Interviewer: The target is the ubiquitin-like protein ATG12 from Triparma laevis: MSEAASSSTPPAPPPNPPDPKVKIYLMPVGSAPILKRSKFKVSASSPWSQLVMFVRKQLALAPDASLHLYLGSAFSPNMDEQVGGLSECFRVGEELQVQYSIQEAWG

The starting binder is a nanobody, numbered sequentially rather than by an antibody scheme: EVQLLESGGGLVQPGGSLRLSCAASGRIDNIYSMAWFRQAPGKERELVSEIDVLDPPNYADSVKGRFTISRDNSKNTLYLQMNSLKPEDTAVYYCNAEISYGRTTRDYWGQGTLVTVSS

Here is the predicted structure of the unmutated complex.
């Protein structure tokens, strides 16, 4: 028995669109600290900037601290790139493996 | 490996409430996400709710506004608060964890807890 559609609507609309998720594995480079939560899923429509902000927050970085996130052989996506598209190009197995480094690790 | 143990199911009248729990133990550092699924007799297993780190929790349309998923990371326990229960919510409810396994993932399932909503 289903109550998927309200009683006042015509035949049920298409199911809710899939909300595809990308599996993320965040990997530290150099002296960057290990994150407490390095594996998770995020919506494919999420912008790259969302990962950058998450890592910055988790590392408690000062606003002027440098943080770099990379894919593959050091490709830095634009902040607007959707994670789903990046995953299609860069995933390893089922994971989008994202490297991160901080500028103070160089100093 | 990961073990998932559900509890909190039972018999309840329409309009009632139940709270399901799923305790995770073992190699929990490999968990990508946790979710509740349910399967009513003669129907396919369906996603009820999923909780992630960055996204807001996701809910099936049929339970939105009535069910609330939450996770206590200190106890590695997933909860499902079910309010305003309807006979249509009668099902076996399964805890699910999607875990990292090499370069792939696996689904781990609890044994399920039965929820019966009957007048």
């Amino acid at each position: 028995m289903s109550e998927a559609a309200s009683s006042s609507t015509p035949p049920a609309p298409p199911p809710n669109p899939p909300d595809p998720k990308v599996k993320i594995y965040l990997m530290p480079v150099g002296s960057a600290p290990i994150l407490k939560r390095s594996k998770f899923k995020v919506s494919a429509s999420s912008p790259w900037s969302q990962l950058v902000m998450f890592v910055r927050k988790q590392l408690a970085l000062a606003p002027d601290a440098s943080l770099h996130l990379y894919l593959g052989s050091a490709f830095s996506p634009n902040m607007d790139e959707q994670v789903g598209g990046l995953s299609e190009c860069f995933r390893v197995g089922e994971e989008l493996q994202v490297q991160y480094s901080i500028q103070e690790a160089w100093g | 490996e990961v073990q998932l143990l559900e509890s909190g199911g039972g018999l309840v009248q329409p309009g009632g409430s139940l709270r399901l729990s799923c305790a995770a133990s073992g190699r929990i550092d490999n968990i990508y996400s946790m979710a509740w699924f349910r399967q009513a007799p003669g129907k396919e297993r369906e996603l009820v709710s999923e909780i992630d780190v960055l996204d807001p929790p996701n809910y099936a349309d049929s339970v939105k506004g009535r069910f609330t998923i939450s996770r206590d990371n200190s106890k590695n326990t997933l909860y499902l608060q079910m309010n305003s229960l309807k006979p249509e919510d009668t099902a076996v409810y399964y805890c699910n964890a999607e875990i990292s396994y090499g370069r792939t993932t696996r689904d781990y399932w609890g044994q399920g807890t039965l929820v019966t909503v009957s007048s």

What does the site look like?

Designer: The target presents lysines K21, K23, K39 and K41 on its strands, acidic E94 and E95 on a loop, and a hydrophobic patch of F40, V42 and helical F54. The binder's CDR2 covers that patch, CDR1 lies among the lysines, and CDR3 reaches the acidic loop. Every structure and outcome here is a computed prediction, with no binding measurements behind it.

Interviewer: The first variant is N30V+S100Y. Binder N30 in CDR1 only grazes target K39, while S100 in CDR3 rests against K39 and hydrogen-bonds to it and to target E95. What happens?

Designer: Predicted binding is greatly reduced, so the starting design remains the incumbent, our best so far. No reliable pose emerges. Tyrosine may be too bulky for the serine's polar niche, though either substitution could be responsible.

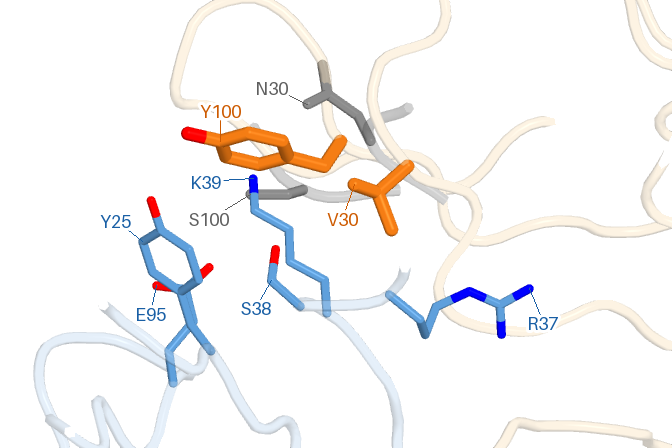
N30V+S100Y overlaid on the earlier pose near target K39 and E95, with old side chains gray, new ones orange and target residues blue. Dashes in these pictures mark polar contacts in a single prediction; the text counts only contacts that most of the models share.

Interviewer: What about L54H+S100D? Besides that serine, it replaces binder L54, which sits against target F40, V42, Q50 and F54.

Designer: It ranks far worse, and the binder cannot be placed with confidence. Polar histidine plausibly suits the hydrophobic patch poorly, and aspartate at 100 could be repelled by target E95.

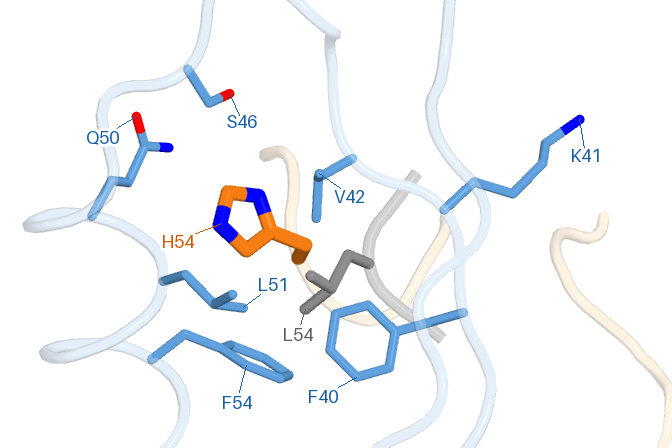
L54H beside target F40, V42, Q50 and F54.

Interviewer: In D55G+T105I, binder D55 starts with a salt bridge to target K21, hydrogen bonds to S43 and contact with V42. Binder T105 touches target K23 and hydrogen-bonds to E94. How does it fare?

Designer: The pair is predicted to weaken binding. The pose is uncertain, but neither glycine nor isoleucine can supply those polar side-chain interactions, which may explain the loss.

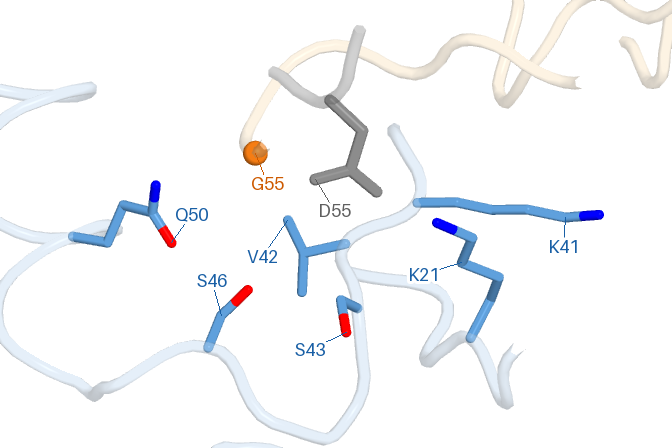
D55G with target K21, V42 and S43.

Interviewer: Y32V+S33K changes CDR1. Binder Y32 lies against target K23, K39, F40 and E95, hydrogen-bonding to the last, and binder S33 touches and hydrogen-bonds to target K41. The result?

Designer: This is predicted to be very damaging, leaving no dependable pose. Valine lacks tyrosine's reach and hydroxyl, and a new lysine would probably be unwelcome beside target K41.

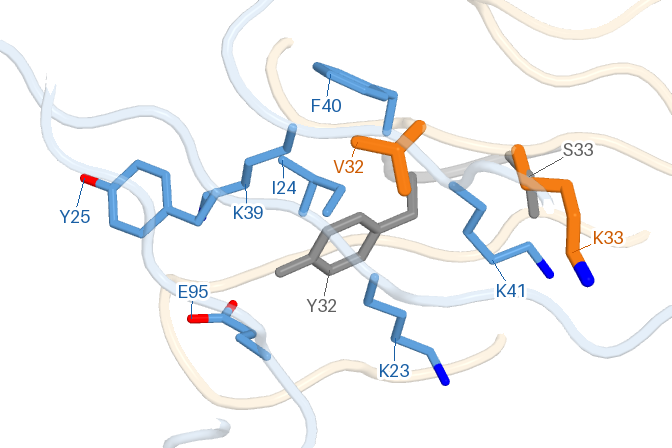
Y32V+S33K overlaid on the earlier pose, with target K23, K39, K41 and E95.

Interviewer: And Y32V+D52G, which replaces the same tyrosine along with binder D52, a salt-bridge partner of target K21?

Designer: It ranks worse, again without a trustworthy pose. Losing an aromatic surface and a complementary charge could both matter, and the pairing cannot separate them.

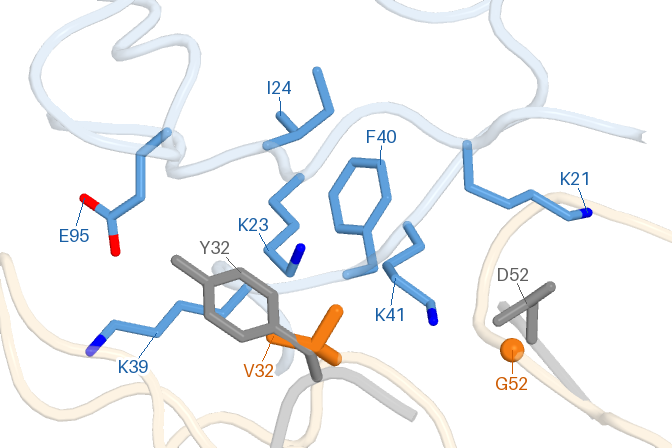
Y32V+D52G overlaid on the earlier pose, with target K21, K23, F40 and K41.

Interviewer: Next is L54I+T104S. Binder L54 occupies the hydrophobic patch, and T104 in CDR3 just brushes target E94. What is predicted?

Designer: Predicted binding is improved, and this variant becomes the incumbent. Binder I54 meets the same target residues, F40, V42, Q50 and F54, while S104 has no consistent contact. Isoleucine's branching may fit the patch better, but this pair alone cannot assign the credit.

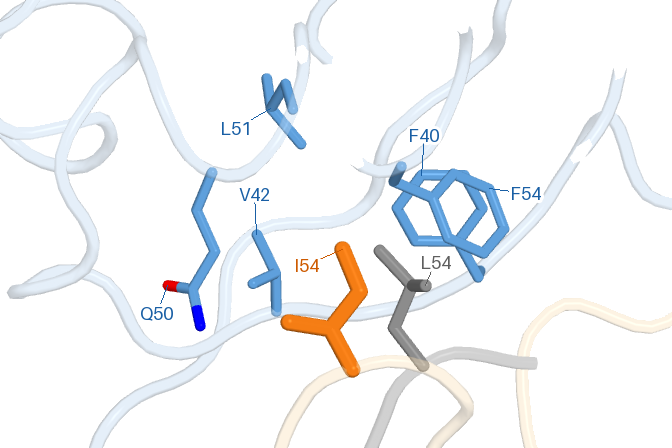
L54I against target F40, V42, Q50 and F54.

Interviewer: How about S100E+T105V? In this incumbent, binder S100 touches and hydrogen-bonds to target K39, and binder T105 rests on target K23, hydrogen-bonding to it and E94.

Designer: It ranks far worse, with no convincing placement. Glutamate looks attractive beside a lysine, but it may be too long here or too near target E95. Valine keeps threonine's shape while giving up its hydrogen-bonding hydroxyl.

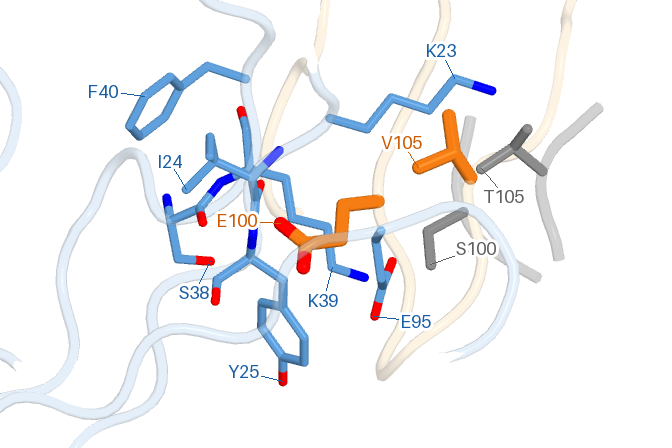
S100E+T105V overlaid on the earlier pose near target K23, K39 and E95.

Interviewer: I99V shortens a binder CDR3 residue that makes no lasting contact with the target. How does it compare?

Designer: It is predicted to strengthen binding greatly and is carried into the incumbent. V99 has no stable target contact either, so the contacts don't explain the gain. An effect on the shape of CDR3 is one possibility.

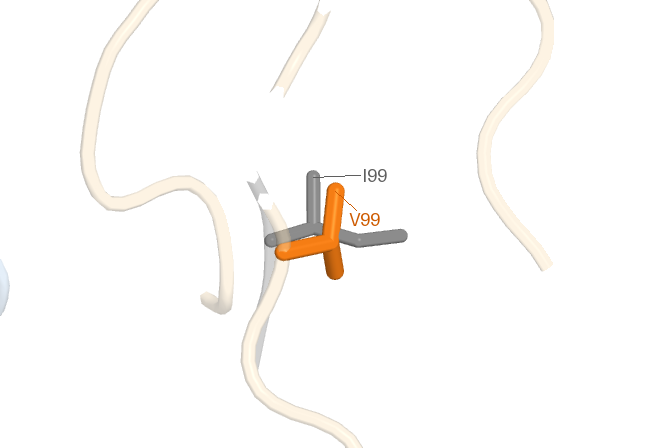
I99V in the binder, with no target residue close enough to draw.

Interviewer: I54L+S104T restores two starting residues while keeping V99. Binder I54 currently covers the hydrophobic patch, and S104 skims target E94. What follows?

Designer: Predicted binding is sharply reduced. Leucine touches the same target residues as isoleucine, and threonine likewise skims E94, so the contacts offer no clear explanation.

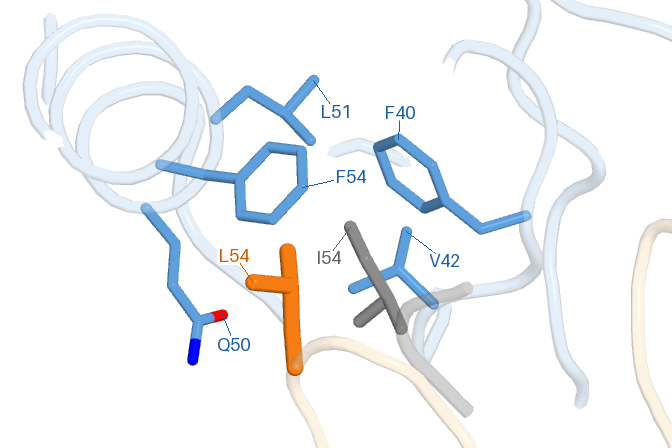
I54L among target F40, V42, Q50 and F54.

Interviewer: What about I54L alone, at that same spot against target F40, V42, Q50 and F54?

Designer: It ranks worse, although its partners are unchanged. This isolates a preference for isoleucine, presumably one of shape. The larger loss when S104T accompanies it suggests that binder S104 also contributes.

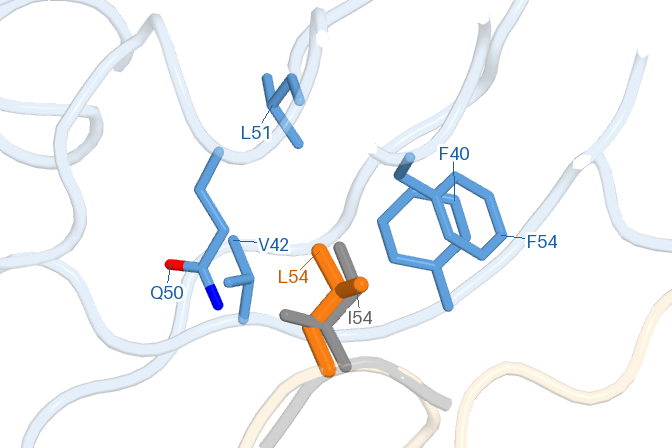
I54L with target F40, V42, L51 and F54.

Interviewer: Consider Y32W+R103K. Binder Y32 contacts target K23, K39 and F40 and hydrogen-bonds to E95. Binder R103 in CDR3 shares a backbone-to-backbone hydrogen bond with target E94.

Designer: The combination is predicted to weaken binding. Tryptophan spreads onto target I24 and K41 and touches E95, but without the hydrogen bond. Lysine keeps the backbone bond and adds contact with target V92. Broader contact apparently doesn't compensate for what tyrosine or arginine provides.

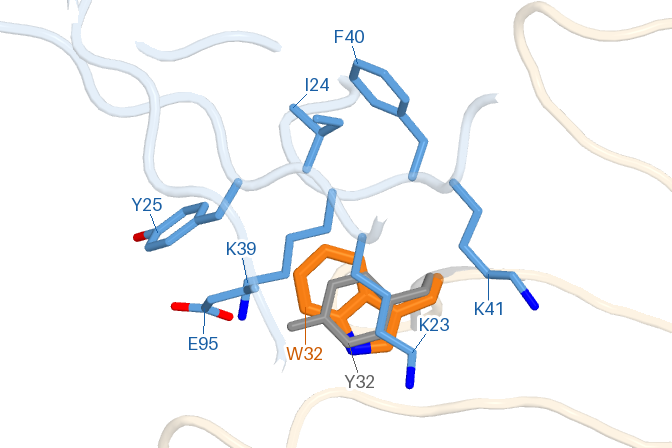
Y32W beside target K23, I24, K39, F40, K41 and E95.

Interviewer: D55L+R103N changes that arginine together with binder D55, which pairs with target K21, touches V42 and S43, and hydrogen-bonds to the S43 backbone. Where does it rank?

Designer: Far worse. Leucine retains only contact with target S43. Asparagine keeps the backbone bond, touches target V92 and hydrogen-bonds to target Q97. Elsewhere, binder Y32 gains packing with target E95 and binder S104 bonds to target E94, but binder E98 comes near that same acid. The lost aspartate interactions plausibly outweigh the additions.

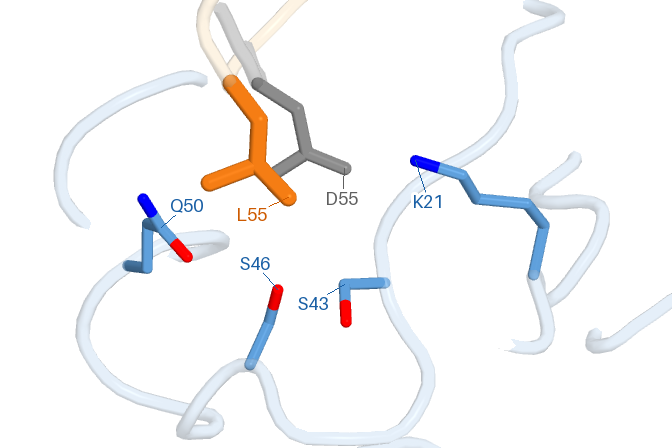
D55L near target K21 and S43, with the old binder overlaid on the new pose.

Interviewer: V53I adds one carbon to a binder CDR2 residue lying against target R37, F40 and F54. What does that do?

Designer: Predicted binding is reduced. Isoleucine reaches the same partners, but the pose shifts, suggesting that the binder has to move to accommodate the extra bulk.

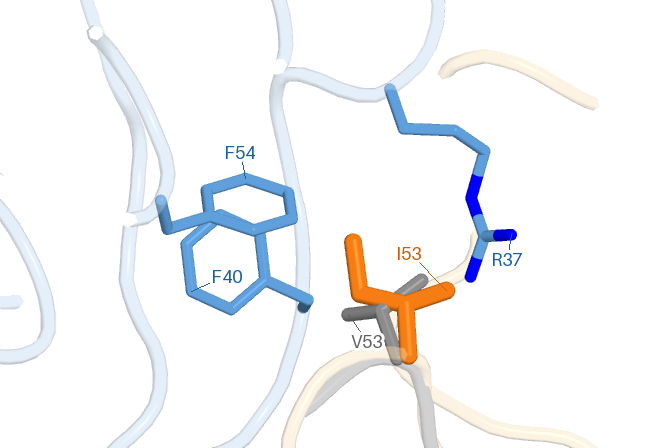
V53I near target R37, F40 and F54, with the old binder overlaid on the new pose.

Interviewer: And N30D+I54V? Binder N30 now hydrogen-bonds to target K39, while I54 sits on the hydrophobic patch.

Designer: That is predicted to be highly damaging. Yet aspartate forms a salt bridge with K39, valine keeps isoleucine's partners, and binder Y32, R103 and S104 gain contact with target K41, V92 and E94, respectively. These contacts don't account for the loss. Valine may fill the patch less completely, but aspartate could share the blame.

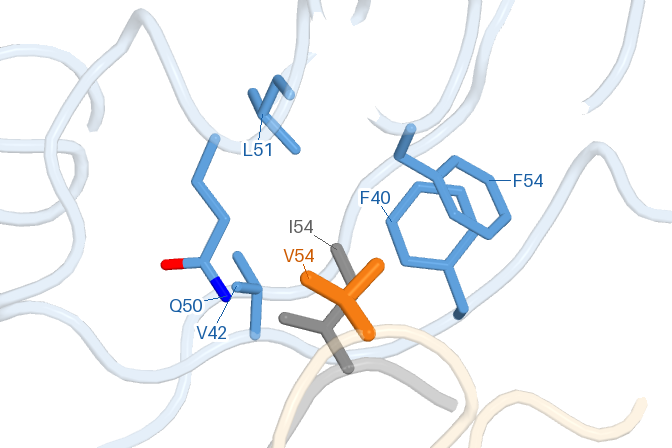
I54V facing target F40, V42, Q50 and F54.

Interviewer: In V53P+T105S, binder V53 starts against target R37, F40 and F54, and binder T105 touches target K23 and hydrogen-bonds to E94. What is the outcome?

Designer: The pair is predicted to be advantageous, and both substitutions enter the incumbent. Proline keeps valine's partners, while serine keeps threonine's and adds a hydrogen bond to K23. Binder Y32 gains packing with target E95 and binder S104 bonds to target E94, though binder S33 loses its hydrogen bond to target K41. Proline may stiffen CDR2, and serine may position its hydroxyl more freely, but neither effect is isolated.

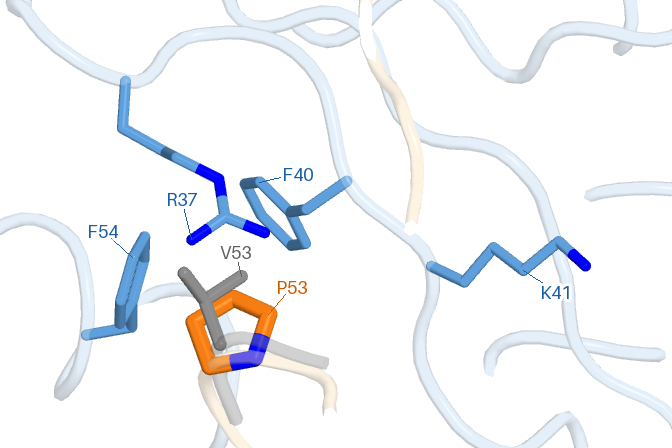
V53P beside target R37, F40, K41 and F54.

Interviewer: S100Q exchanges one neutral polar residue for another, where the binder's serine touches and hydrogen-bonds to target K39. How does it fare?

Designer: It ranks far worse and yields no reliable pose. Glutamine can also hydrogen-bond, so size is the likely problem. That fits the variants carrying tyrosine, aspartate or glutamate here, all larger than serine.

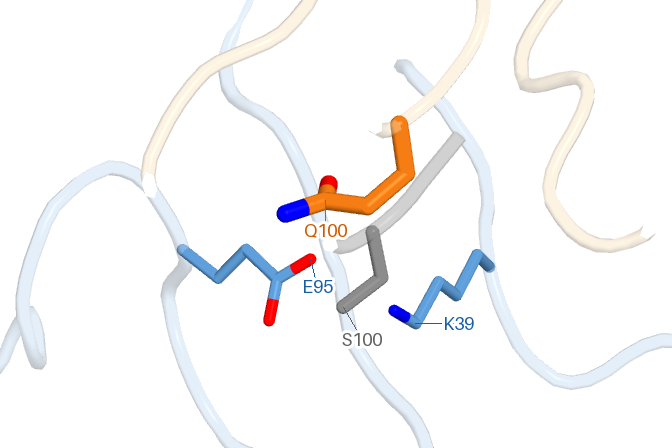
S100Q with target K39 and E95.

Interviewer: What of P53A+S105R? Binder P53 contacts target R37, F40 and F54, and binder S105 lies against target K23, hydrogen-bonding to it and E94.

Designer: Predicted binding is greatly reduced. Alanine loses R37, while arginine forfeits the hydrogen bonds and puts positive charge beside K23. The pose shifts: binder S33 regains its bond to target K41, but binder S100 leaves target K39 and binder E98 stops packing against K23. Charge repulsion and thinner packing probably both contribute.

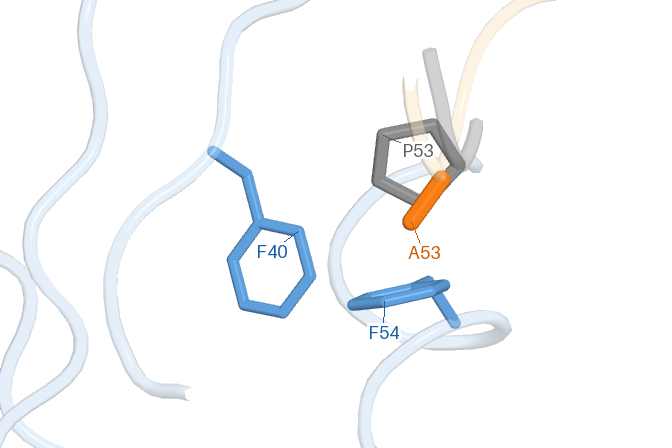
P53A near target F40 and F54, with the old binder overlaid on the new pose.

Interviewer: R103L changes the binder residue whose backbone hydrogen-bonds to that of target E94. What happens?

Designer: It is predicted to weaken binding severely, and the pose becomes uncertain. A backbone contact doesn't explain this, since leucine has the same backbone groups. Arginine might support the loop's conformation or favor the approach to the target's acidic loop.

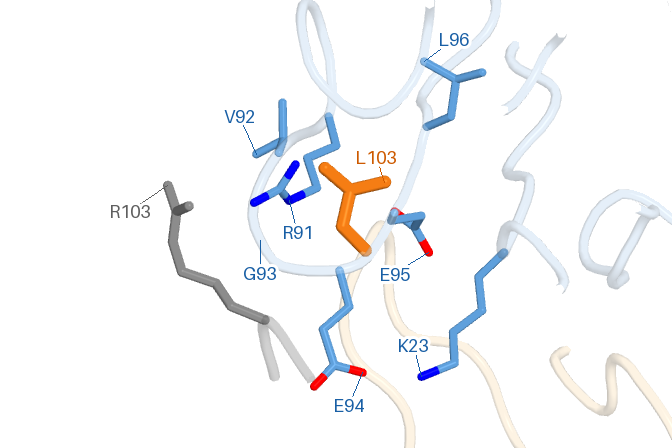
R103L overlaid on the earlier pose near target V92, G93, E94 and E95.

Interviewer: Which design comes out best overall?

Designer: The one carrying V53P+L54I+I99V+T104S+T105S, which ranks far better than the start and has a confidently predicted interface. Its sequence is: EVQLLESGGGLVQPGGSLRLSCAASGRIDNIYSMAWFRQAPGKERELVSEIDPIDPPNYADSVKGRFTISRDNSKNTLYLQMNSLKPEDTAVYYCNAEVSYGRSSRDYWGQGTLVTVSS

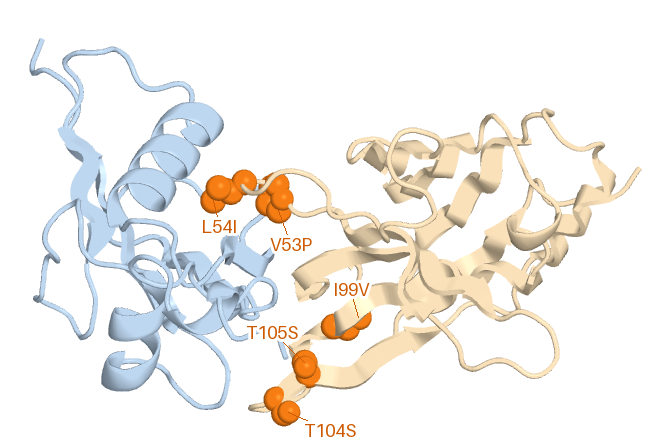
The whole final complex, with the target pale blue, the binder pale orange and side chains that differ from the start as orange spheres.

Interviewer: So what does this target want from a binder?

Designer: The predictions favor compact nonpolar side chains on the target's F40, V42 and F54 patch: isoleucine at binder position 54, and proline at 53, at least alongside S105. Around them, they favor acids facing lysines, with binder D52 and D55 at target K21, binder E50 at target K41, and binder E98 at target K23 and K41. Tyrosine at binder position 32 supplies both broad packing and a hydrogen bond to target E95.

In CDR3, they favor small hydroxyl-bearing residues, with S100 at target K39, S104 at target E94 and S105 between target K23 and E94. They also favor binder V99 and R103, for reasons the contacts leave open.

They argue against enlarging S100 and against isoleucine at 53 or leucine at 103. Less directly, the paired substitutions warn against removing the CDR2 acids, replacing Y32, losing the hydroxyl at 105, or placing positive charge beside the target's lysines. Extra contacts alone are a poor guide to predicted binding here, and fit appears to matter more.